# An antibody Fv against the DsrH-like protein of Acinetobacter proteolyticus

The target was a DsrH-like protein from Acinetobacter proteolyticus, or possibly one domain of it. The site combined a short acidic helix, accessible backbone along neighbouring strands and loops, and one face of another helix.

Target sequence: MEQTTLFLVQSAADQAWSDLVKMAQSDDCIVLIGDAAIKVTRSITAAYSNIYCLNNEHSLIVEELRAEILAIDYAQLADLSLKFKRCISLK

Starting Fv: VH: QVQLVQSGAEVKKPGASVKVSCKAFGYTFTSYLIHWVRQAPGQGLEWVGWISKMAGGTKYAQKFQGRVTMTRDTSISTAYMELSRLRSDDTAVYYCARAAQRAGSYLLAVWGQGTMVTVSS VL: DIQMTQSPSSVSASVGDRVTIACRASQDIVTNLNWYQQRPGKAPQLLIYAASSLQSGVPSRFSGSGSGTDFTLTINSLQPEDFATYYCQQSFSRKFTFGGGTKLEIK

The predicted pose of the binder on its target:
């Protein structure tokens, strides 16, 4: 499968974002969870093509960036997770 | 209800550039993406790229990298697509479309009327 | 990039018929598949999003199904206004791609 890695960003910590930038390729999938949705920046949305967050957290994203991040529910997150052989959680 | 109105038809020579505008009418609370899609005469739809209306971020199809620039002017709710170094095979109708998000999917629910760009000697 | 293959490229049918159009993705796109209708000289119009959800104002004779790589659009009880070209489009990636289209013609 061409896109082999799903990243779950569960933290707003600088280390989590640094690790993401070091490890992720532009077409990898990224799911923002909790404080990550609050802290996501334009540099992240510019670098990566496939960025998601849960429906109930989508409004926490800075308004300017919401259109670039796809809101999904838990069933869709589960379906997405089953697509990837490798899933990495960044806390 | 959002409505997209595009600039008028253009006739250009090879090597020139064209800039198509797409003005949004109607009230919206949310940021959105404007996609550009073209259709050569008698052919199918071909995605060109998108611009984030509010943030200004862009993504382009690889085929157009280096020749397309998408910009916006948020004060007049207008997006632009500029295609440079035109060739005869760039002759097409160029559509803008507003993306929405529903049911965990991006979709193009609102389309402009299209702008015919003709490239000929 | 994700390639989308539509079949057939054209189909002839009569008013009242049921028509099914197929779309295949080159990789698993879950349910991130949209369908558009385009009448001659007009912009495309959204019919179906997320594989099976009808856009507001679209008649219930249109339905979509599928997940993964194989998707179908079905038109029940074909009407005169349904003669148009139909396109599928994947939205799994924000780098969208369209199928080649299926022209539906009156028999």
């Amino acid at each position: 499968m061409e896109q082999t890695t799903l990243f779950l960003v569960q933290s707003a910590a600088d280390q989590a974002w640094s690790d993401l930038v070091k490890m992720a390729q532009s077409d990898d999938c990224i799911v923002l969870i909790g404080d990550a949705a609050i802290k996501v920046t334009r540099s992240i949305t510019a670098a990566y093509s496939n960025i998601y967050c849960l429906n109930n957290e989508h409004s926490l994203i800075v308004e300017e960036l919401r259109a670039e991040i796809l809101a999904i529910d838990y069933a869709q997150l589960a379906d997405l997770s089953l697509k990837f052989k490798r899933c990495i959680s960044l806390k | 209800q959002v409505q997209l109105v595009q600039s008028g038809a253009e006739v250009k020579k090879p090597g020139a550039s064209v800039k198509v505008s797409c003005k949004a009418f109607g009230y919206t609370f949310t940021s959105y993406l404007i996609h550009w899609v073209r259709q050569a005469p008698g052919q199918g739809l071909e995605w060109v790229g998108w611009i984030s209306k509010m943030a200004g971020g862009t993504k382009y199809a690889q085929k157009f990298q280096g020749r397309v620039t998408m910009t916006r002017d948020t004060s007049i709710s207008t997006a632009y697509m500029e295609l440079s170094r035109l060739r005869s095979d760039d002759t097409a109708v160029y559509y803008c479309a507003r993306a929405a998000q529903r049911a965990g999917s991006y979709l193009l629910a609102v389309w402009g009327q299209g702008t015919m760009v003709t490239v000929s000697s | 990039d994700i390639q989308m293959t539509q079949s057939p490229s054209s189909v002839s049918a009569s008013v009242g018929d049921r028509v099914t159009i197929a779309c295949r993705a080159s990789q698993d796109i879950v349910t991130n598949l949209n369908w558009y209708q385009q009448r001659p000289g007009k912009a495309p119009q959204l019919l179906i999003y997320a594989a099976s959800s009808l856009q507001s104002g679209v008649p219930s004779r249109f339905s979509g199904s599928g997940s993964g790589t194989d998707f179908t659009l079905t038109i029940n009880s074909l009407q005169p206004e349904d003669f148009a070209t139909y396109y599928c489009q994947q939205s799994f990636s924000r780098k969208f791609t369209f199928g080649g289209g299926t022209k539906l013609e009156i028999k």

Every structure and binding outcome described here was computed, and none was measured. Numbering runs sequentially along each chain and follows no antibody scheme.

In the starting model, heavy CDR2 lay against target Glu64 and Glu68, with heavy Leu33 on target Ala67. Heavy Gln101 and Tyr106 hydrogen-bonded to the target backbone around Ile69. Light Arg94 reached the target loop around Ser49, and light Phe92 rested against target Cys29, Leu80 and Lys83.

## The acidic helix and its neighbouring loop

Heavy Ala55Ser greatly improved predicted binding. The alanine had rested on target Glu64 and made a backbone hydrogen bond to target Arg42. Serine kept the packing and lost that bond, but its hydroxyl engaged target Glu68. Heavy Lys59 also gained a bond to the backbone of target Thr45, while heavy Ser31 and Gln101 loosened from target Glu64 and Arg66, respectively. A small donor beside a carboxylate was the likely benefit, and this variant became the current lead.

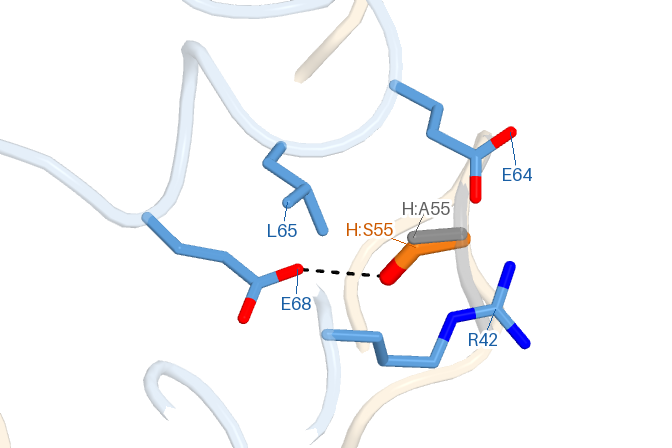
Heavy Ala55Ser, with the old side chain in gray, the new one in orange, and target Arg42, Glu64, Leu65 and Glu68 in blue. Here and below, any dashes link polar atoms that lie close in one sampled model; only those that persist from model to model count as bonds in the text.

Heavy Ser31Leu was predicted to be severely damaging. This CDR1 serine had only grazed target Glu63, Glu64 and Ala67, and with leucine the Fv could not be placed reliably. A larger hydrophobic group may have suited that acidic edge poorly, but there were no dependable contacts to confirm it.

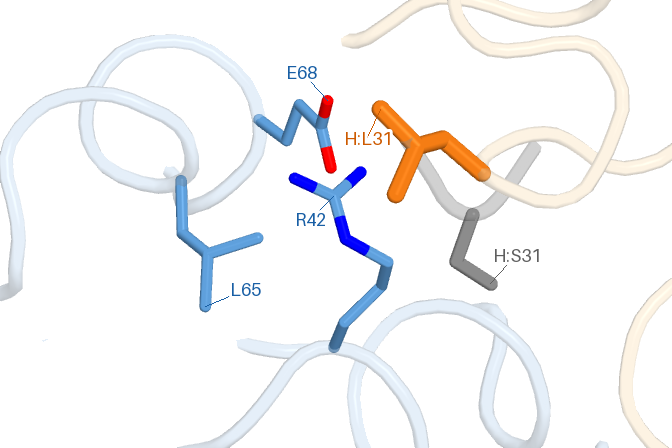
Heavy Ser31Leu near target Arg42, Leu65 and Glu68, with the old binder laid onto the new pose.

With light Arg94Gln, predicted binding was greatly reduced. In the current lead, this CDR3 arginine lay against target Asn50 and Leu70, bonding through its own backbone to Asn50 and also to the backbone of target Ile51. Glutamine instead touched target Ser49 and bonded to the backbone of target Glu68, while heavy Ser55 gained a backbone bond to target Arg42. The shorter, neutral side chain probably could not span the same surface.

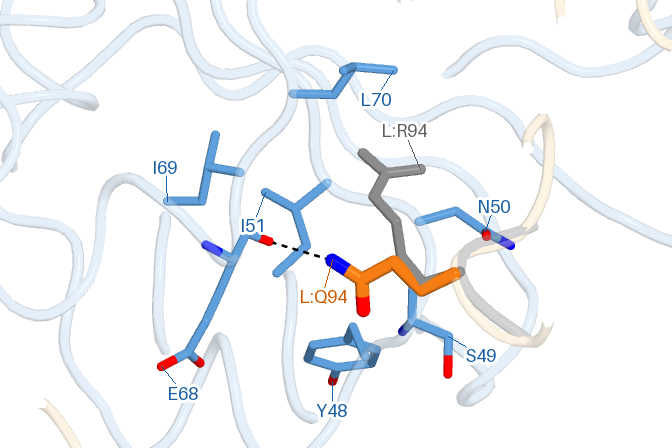
Light Arg94Gln with target Tyr48, Ser49, Asn50, Ile51, Glu68, Ile69 and Leu70.

Heavy Ser55Asn reduced predicted binding. Asparagine preserved the serine's contacts with target Glu64 and Glu68, and added contacts with target Arg42 and the Glu64 backbone. However, heavy Ser52 no longer packed against target Glu68, and heavy Lys59 lost target Thr45 and Ser49. Accommodating the larger amide seems to have cost its neighbours more than it contributed.

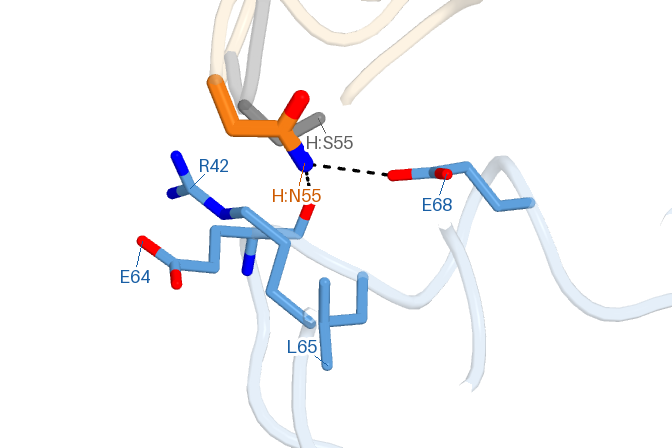
Heavy Ser55Asn with target Arg42, Glu64, Leu65 and Glu68.

Light Arg94Tyr was predicted to be highly damaging. The arginine's contacts with target Asn50, Ile51 and Leu70 gave way to a complex with no trustworthy arrangement. As with glutamine, losing a long, charged hydrogen-bond donor was a plausible cause.

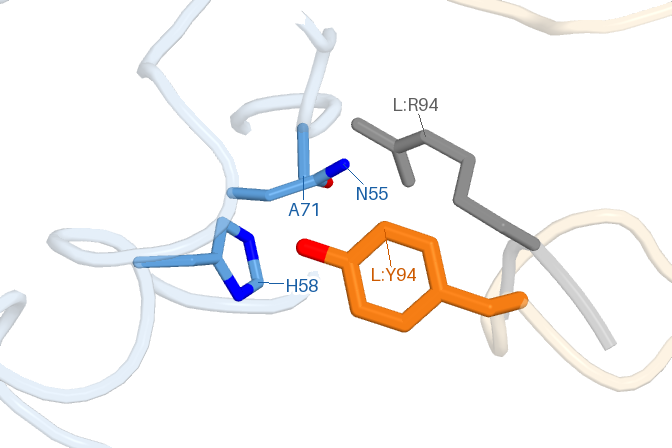
Light Arg94Tyr near target Asn55, His58 and Ala71, with the old binder superposed on the new pose.

## The central strand and the helix leading into it

Predicted binding was sharply reduced by heavy Gln101Phe. This CDR3 glutamine had lain across target Leu70 and bonded to the backbone of target Ile69 and Ala71. The variant had no well-defined docking. An amide can pair with exposed backbone much as another strand would, and the phenyl ring's inability to do so probably mattered.

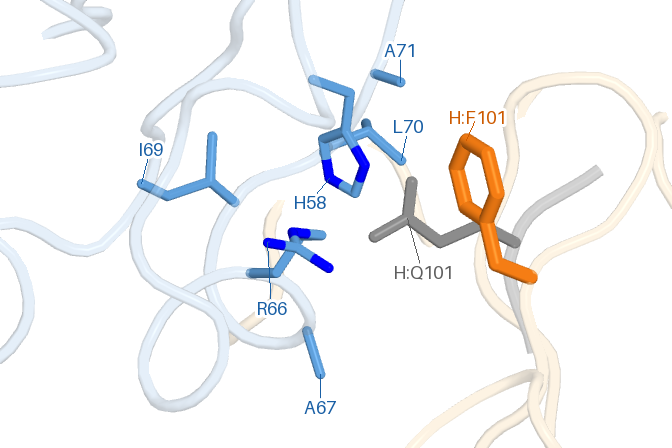
Heavy Gln101Phe with target His58, Arg66, Ala67, Ile69, Leu70 and Ala71.

Heavy Leu33Asn greatly reduced predicted binding. Leucine had covered the methyl group of target Ala67, whereas the asparagine variant could not be positioned with confidence. The two side chains are similar in size, which suggested that this spot needed a nonpolar surface.

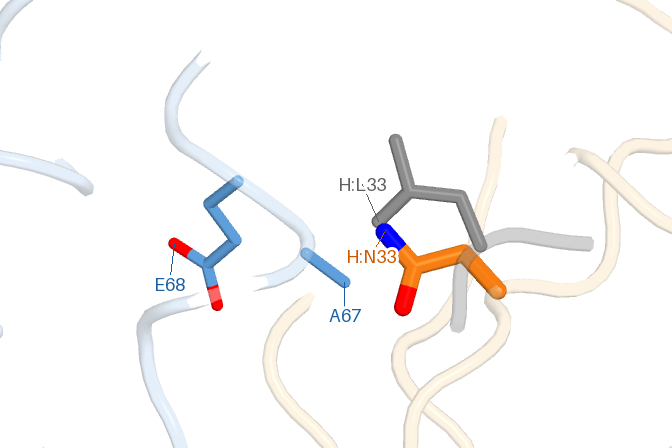
Heavy Leu33Asn with target Ala67 and Glu68.

The change heavy Gly104Asn was predicted to be very damaging. Glycine had skimmed target Leu70, Ala71, Ile72 and Gln76, while asparagine brushed only Leu70. Heavy Gln101 lost its bond to target Ile69, and heavy Lys59 lost target Thr45 and Ser49. New bonds from heavy Ser55, light Ser93 and light Arg94 to target Arg42, Asn50 and Thr45, respectively, did not compensate. Adding a side chain probably kept heavy CDR3 from sitting close to the strand.

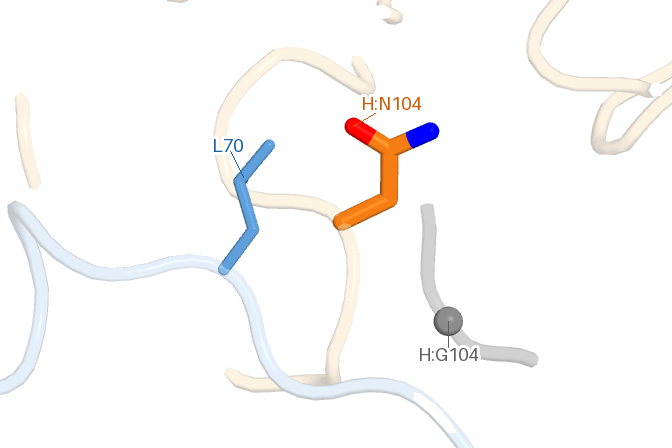
Heavy Gly104Asn beside target Leu70, with the old binder laid onto the new pose.

Heavy Tyr32Phe/Gly104Ile together with light Ser93Thr left predicted binding far lower. The original residues had made only glancing contacts: heavy Tyr32 with target Ala67, heavy Gly104 around the strand, and light Ser93 with target Asn50. No reliable complex emerged. Crowding at heavy position 104 would fit the asparagine result, but the changes could not be separated.

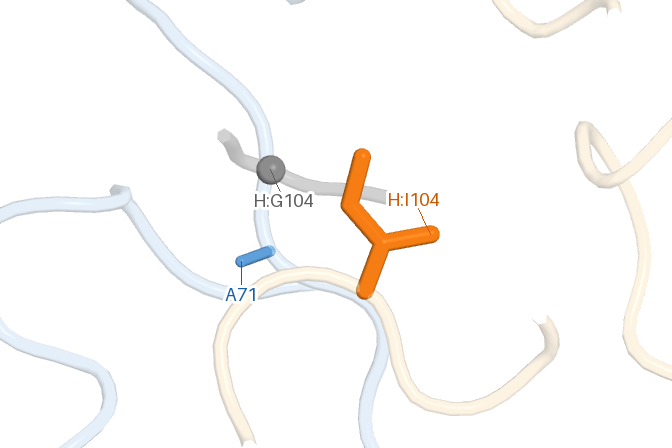
Heavy Gly104Ile beside target Ala71, with the old binder superposed on the new pose.

Heavy Ser55Gln strongly reduced predicted binding. Where serine had engaged target Glu64 and Glu68, glutamine found no consistent partner. Heavy Met54 lost target Glu63 and heavy Lys59 lost target Thr45 and Ser49, although light Arg94 gained packing against target Glu68. Glutamine can donate hydrogen bonds, but it was apparently too long to do so here.

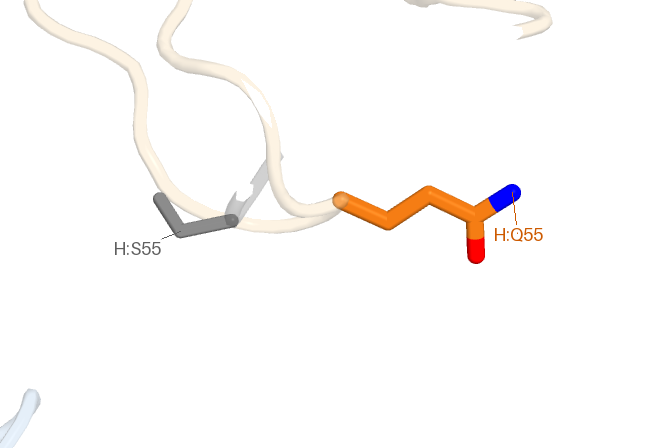
Heavy Ser55Gln, with the old binder laid onto the new pose and no target residue near enough to draw.

## The light-chain flank and the CDR3 loops

Light Val30Leu was predicted to be advantageous. This CDR1 valine had scarcely reached target Asp79 and Lys83, whereas leucine settled against target Leu80 and Lys83. Its extra carbon probably closed a gap to a patch where leucine and the aliphatic stem of lysine offered nonpolar surface. The variant, still carrying heavy Ser55, became the current lead.

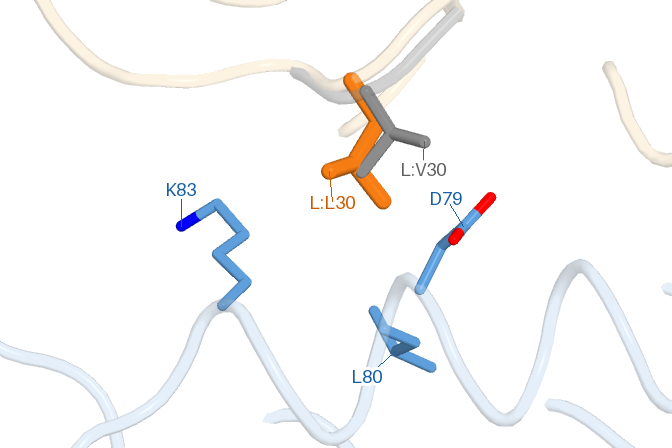
Light Val30Leu with target Asp79, Leu80 and Lys83.

Combining heavy Gln101Phe/Tyr106Phe with light Arg94Lys greatly reduced predicted binding. All the original side chains had bonded to target backbone: heavy Gln101 at Ile69 and Ala71, heavy Tyr106 at Ala67 and Ile69, and light Arg94 at Ser49, Ile51 and Glu68. The variant's placement was too uncertain to interpret. Heavy Gln101Phe had been very damaging alone, so this said little about the two conservative changes.

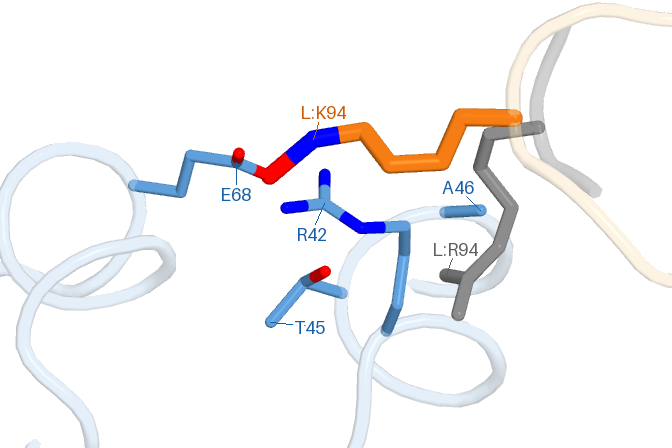
Light Arg94Lys near target Arg42, Thr45, Ala46 and Glu68, with the old binder laid onto the new pose.

With light Phe92Tyr, predicted binding was reduced. Phenylalanine had nestled against target Cys29, Leu80 and Lys83. Tyrosine stayed on Lys83 and hydrogen-bonded to it, but lost Cys29 and Leu80. A bond to a flexible lysine was probably a poor exchange for hydrophobic packing.

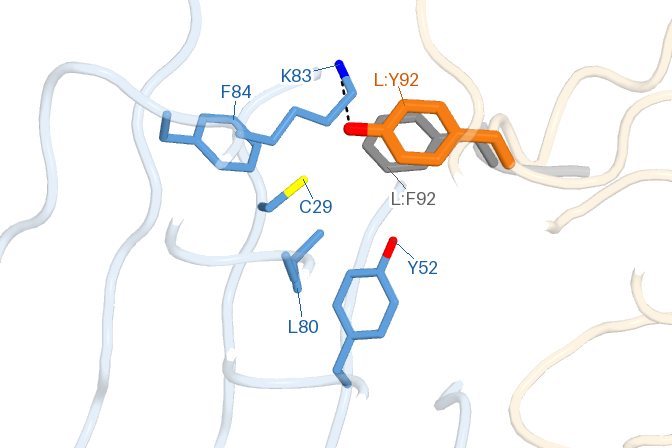
Light Phe92Tyr with target Cys29, Tyr52, Leu80, Lys83 and Phe84.

## Around target Glu64, Ala67 and Glu68

Heavy Leu33Val was predicted to be severely damaging. Valine still touched target Ala67, heavy Ser52 gained a bond to target Glu68, and heavy Lys59 lost its bond to target Thr45. These small shifts did not explain so large an effect. Taken with the asparagine variant, the result suggested that leucine's shape mattered as well as its hydrophobicity.

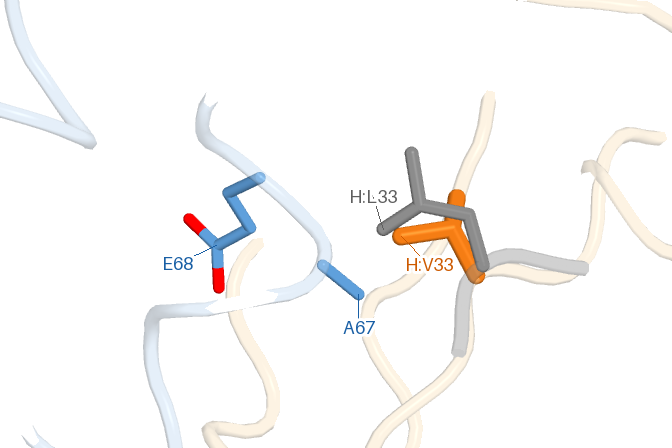
Heavy Leu33Val with target Ala67 and Glu68.

Predicted binding was greatly reduced with heavy Ser55Asp. In the current lead, serine touched target Glu64, bonded to target Glu68 and reached target Arg42 through its backbone. Aspartate stayed on Glu64 and formed a salt bridge with Arg42, but put negative charge beside Glu68. Heavy Ser52 lost its packing there, and heavy Lys59 lost target Thr45. Repulsion in place of a hydrogen bond probably outweighed the salt bridge.

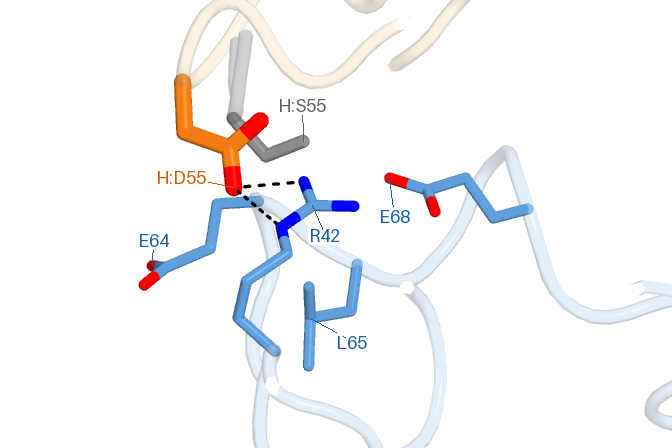
Heavy Ser55Asp with target Arg42, Glu64, Leu65 and Glu68.

Heavy Tyr106Ile was predicted to be damaging. Isoleucine maintained the packing against target Leu70 but lost the tyrosine's bonds to the backbone of target Ala67 and Ile69. Hydrophobic contact therefore seemed to supply only part of what tyrosine offered.

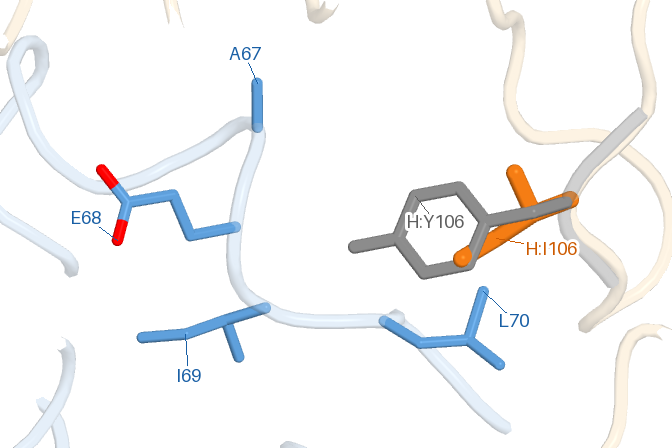
Heavy Tyr106Ile with target Ala67, Glu68, Ile69 and Leu70.

Heavy Leu33Tyr with light Leu30Val/Arg94Tyr sharply reduced predicted binding. The changes replaced the leucine on target Ala67, shortened the one on target Leu80 and Lys83, and removed the arginine beside target Asn50. No convincing binding mode was found. Light Arg94Tyr alone had been highly damaging and valine had been the poorer residue at light position 30, so the effect of heavy Leu33Tyr remained unknown.

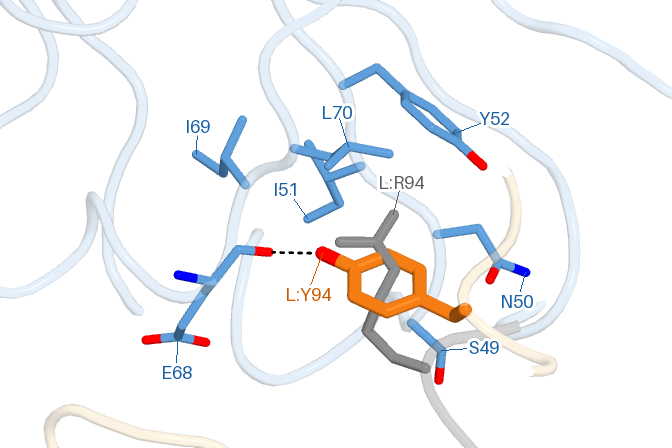
Light Arg94Tyr with target Ser49, Asn50, Ile51, Tyr52, Glu68, Ile69 and Leu70.

Heavy Lys53Pro/Met54Gly/Ala109Asp improved predicted binding and became the current lead. Heavy positions 53 and 109 had no persistent target contact before or after. Methionine had lain against target Glu63 and Glu64, while glycine merely brushed Glu64. Heavy Ser55 exchanged its packing on target Glu64 for a backbone-to-backbone hydrogen bond, heavy Leu33 gained target Glu68, and heavy Lys59 lost target Thr45. Proline and glycine may have reshaped CDR2 against the helix, but no single change could be credited.

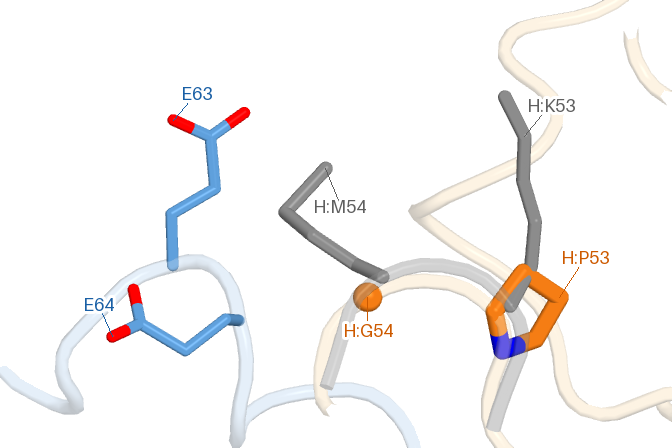
Heavy Lys53Pro/Met54Gly with target Glu63 and Glu64.

## The interface as a whole

That variant was the best overall, with predicted binding greatly improved over the start. It carried heavy Lys53Pro/Met54Gly/Ala55Ser/Ala109Asp and light Val30Leu.

Final Fv: VH: QVQLVQSGAEVKKPGASVKVSCKAFGYTFTSYLIHWVRQAPGQGLEWVGWISPGSGGTKYAQKFQGRVTMTRDTSISTAYMELSRLRSDDTAVYYCARAAQRAGSYLLDVWGQGTMVTVSS VL: DIQMTQSPSSVSASVGDRVTIACRASQDILTNLNWYQQRPGKAPQLLIYAASSLQSGVPSRFSGSGSGTDFTLTINSLQPEDFATYYCQQSFSRKFTFGGGTKLEIK

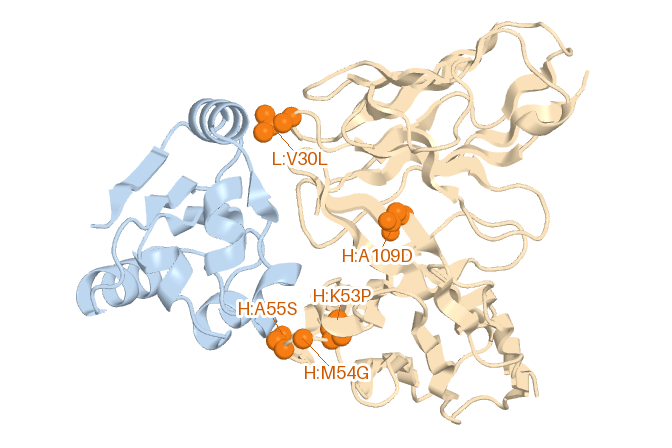
The whole final complex, with the target in pale blue, the binder in pale orange and the side chains that differ from the start as orange spheres.

The predictions favored a binder that satisfied the target's exposed backbone. This meant glutamine at heavy 101 and tyrosine at heavy 106 along target Ala67 to Ala71, and arginine at light 94 beside target Asn50 and Ile51. Glycine at heavy 104 appeared to allow the close approach.

At the acidic helix, they favored a small neutral donor, serine, at heavy 55 facing target Glu68, which heavy Trp50 and Ser52 also covered. Leucine was preferred at heavy 33 over target Ala67, while heavy Pro53, Gly54 and Asp109 were supported only as a set. On the other helix, target Leu80 and Lys83 were best served by nonpolar side chains, leucine at light 30 and phenylalanine at light 92.

The predictions disfavored added bulk at heavy 31, 55 and 104, negative charge beside target Glu68, a shorter or polar residue at heavy 33, and loss of the side chains that bonded to target backbone. A new hydrogen bond or salt bridge was not enough in itself, and had to be weighed against the contacts it displaced.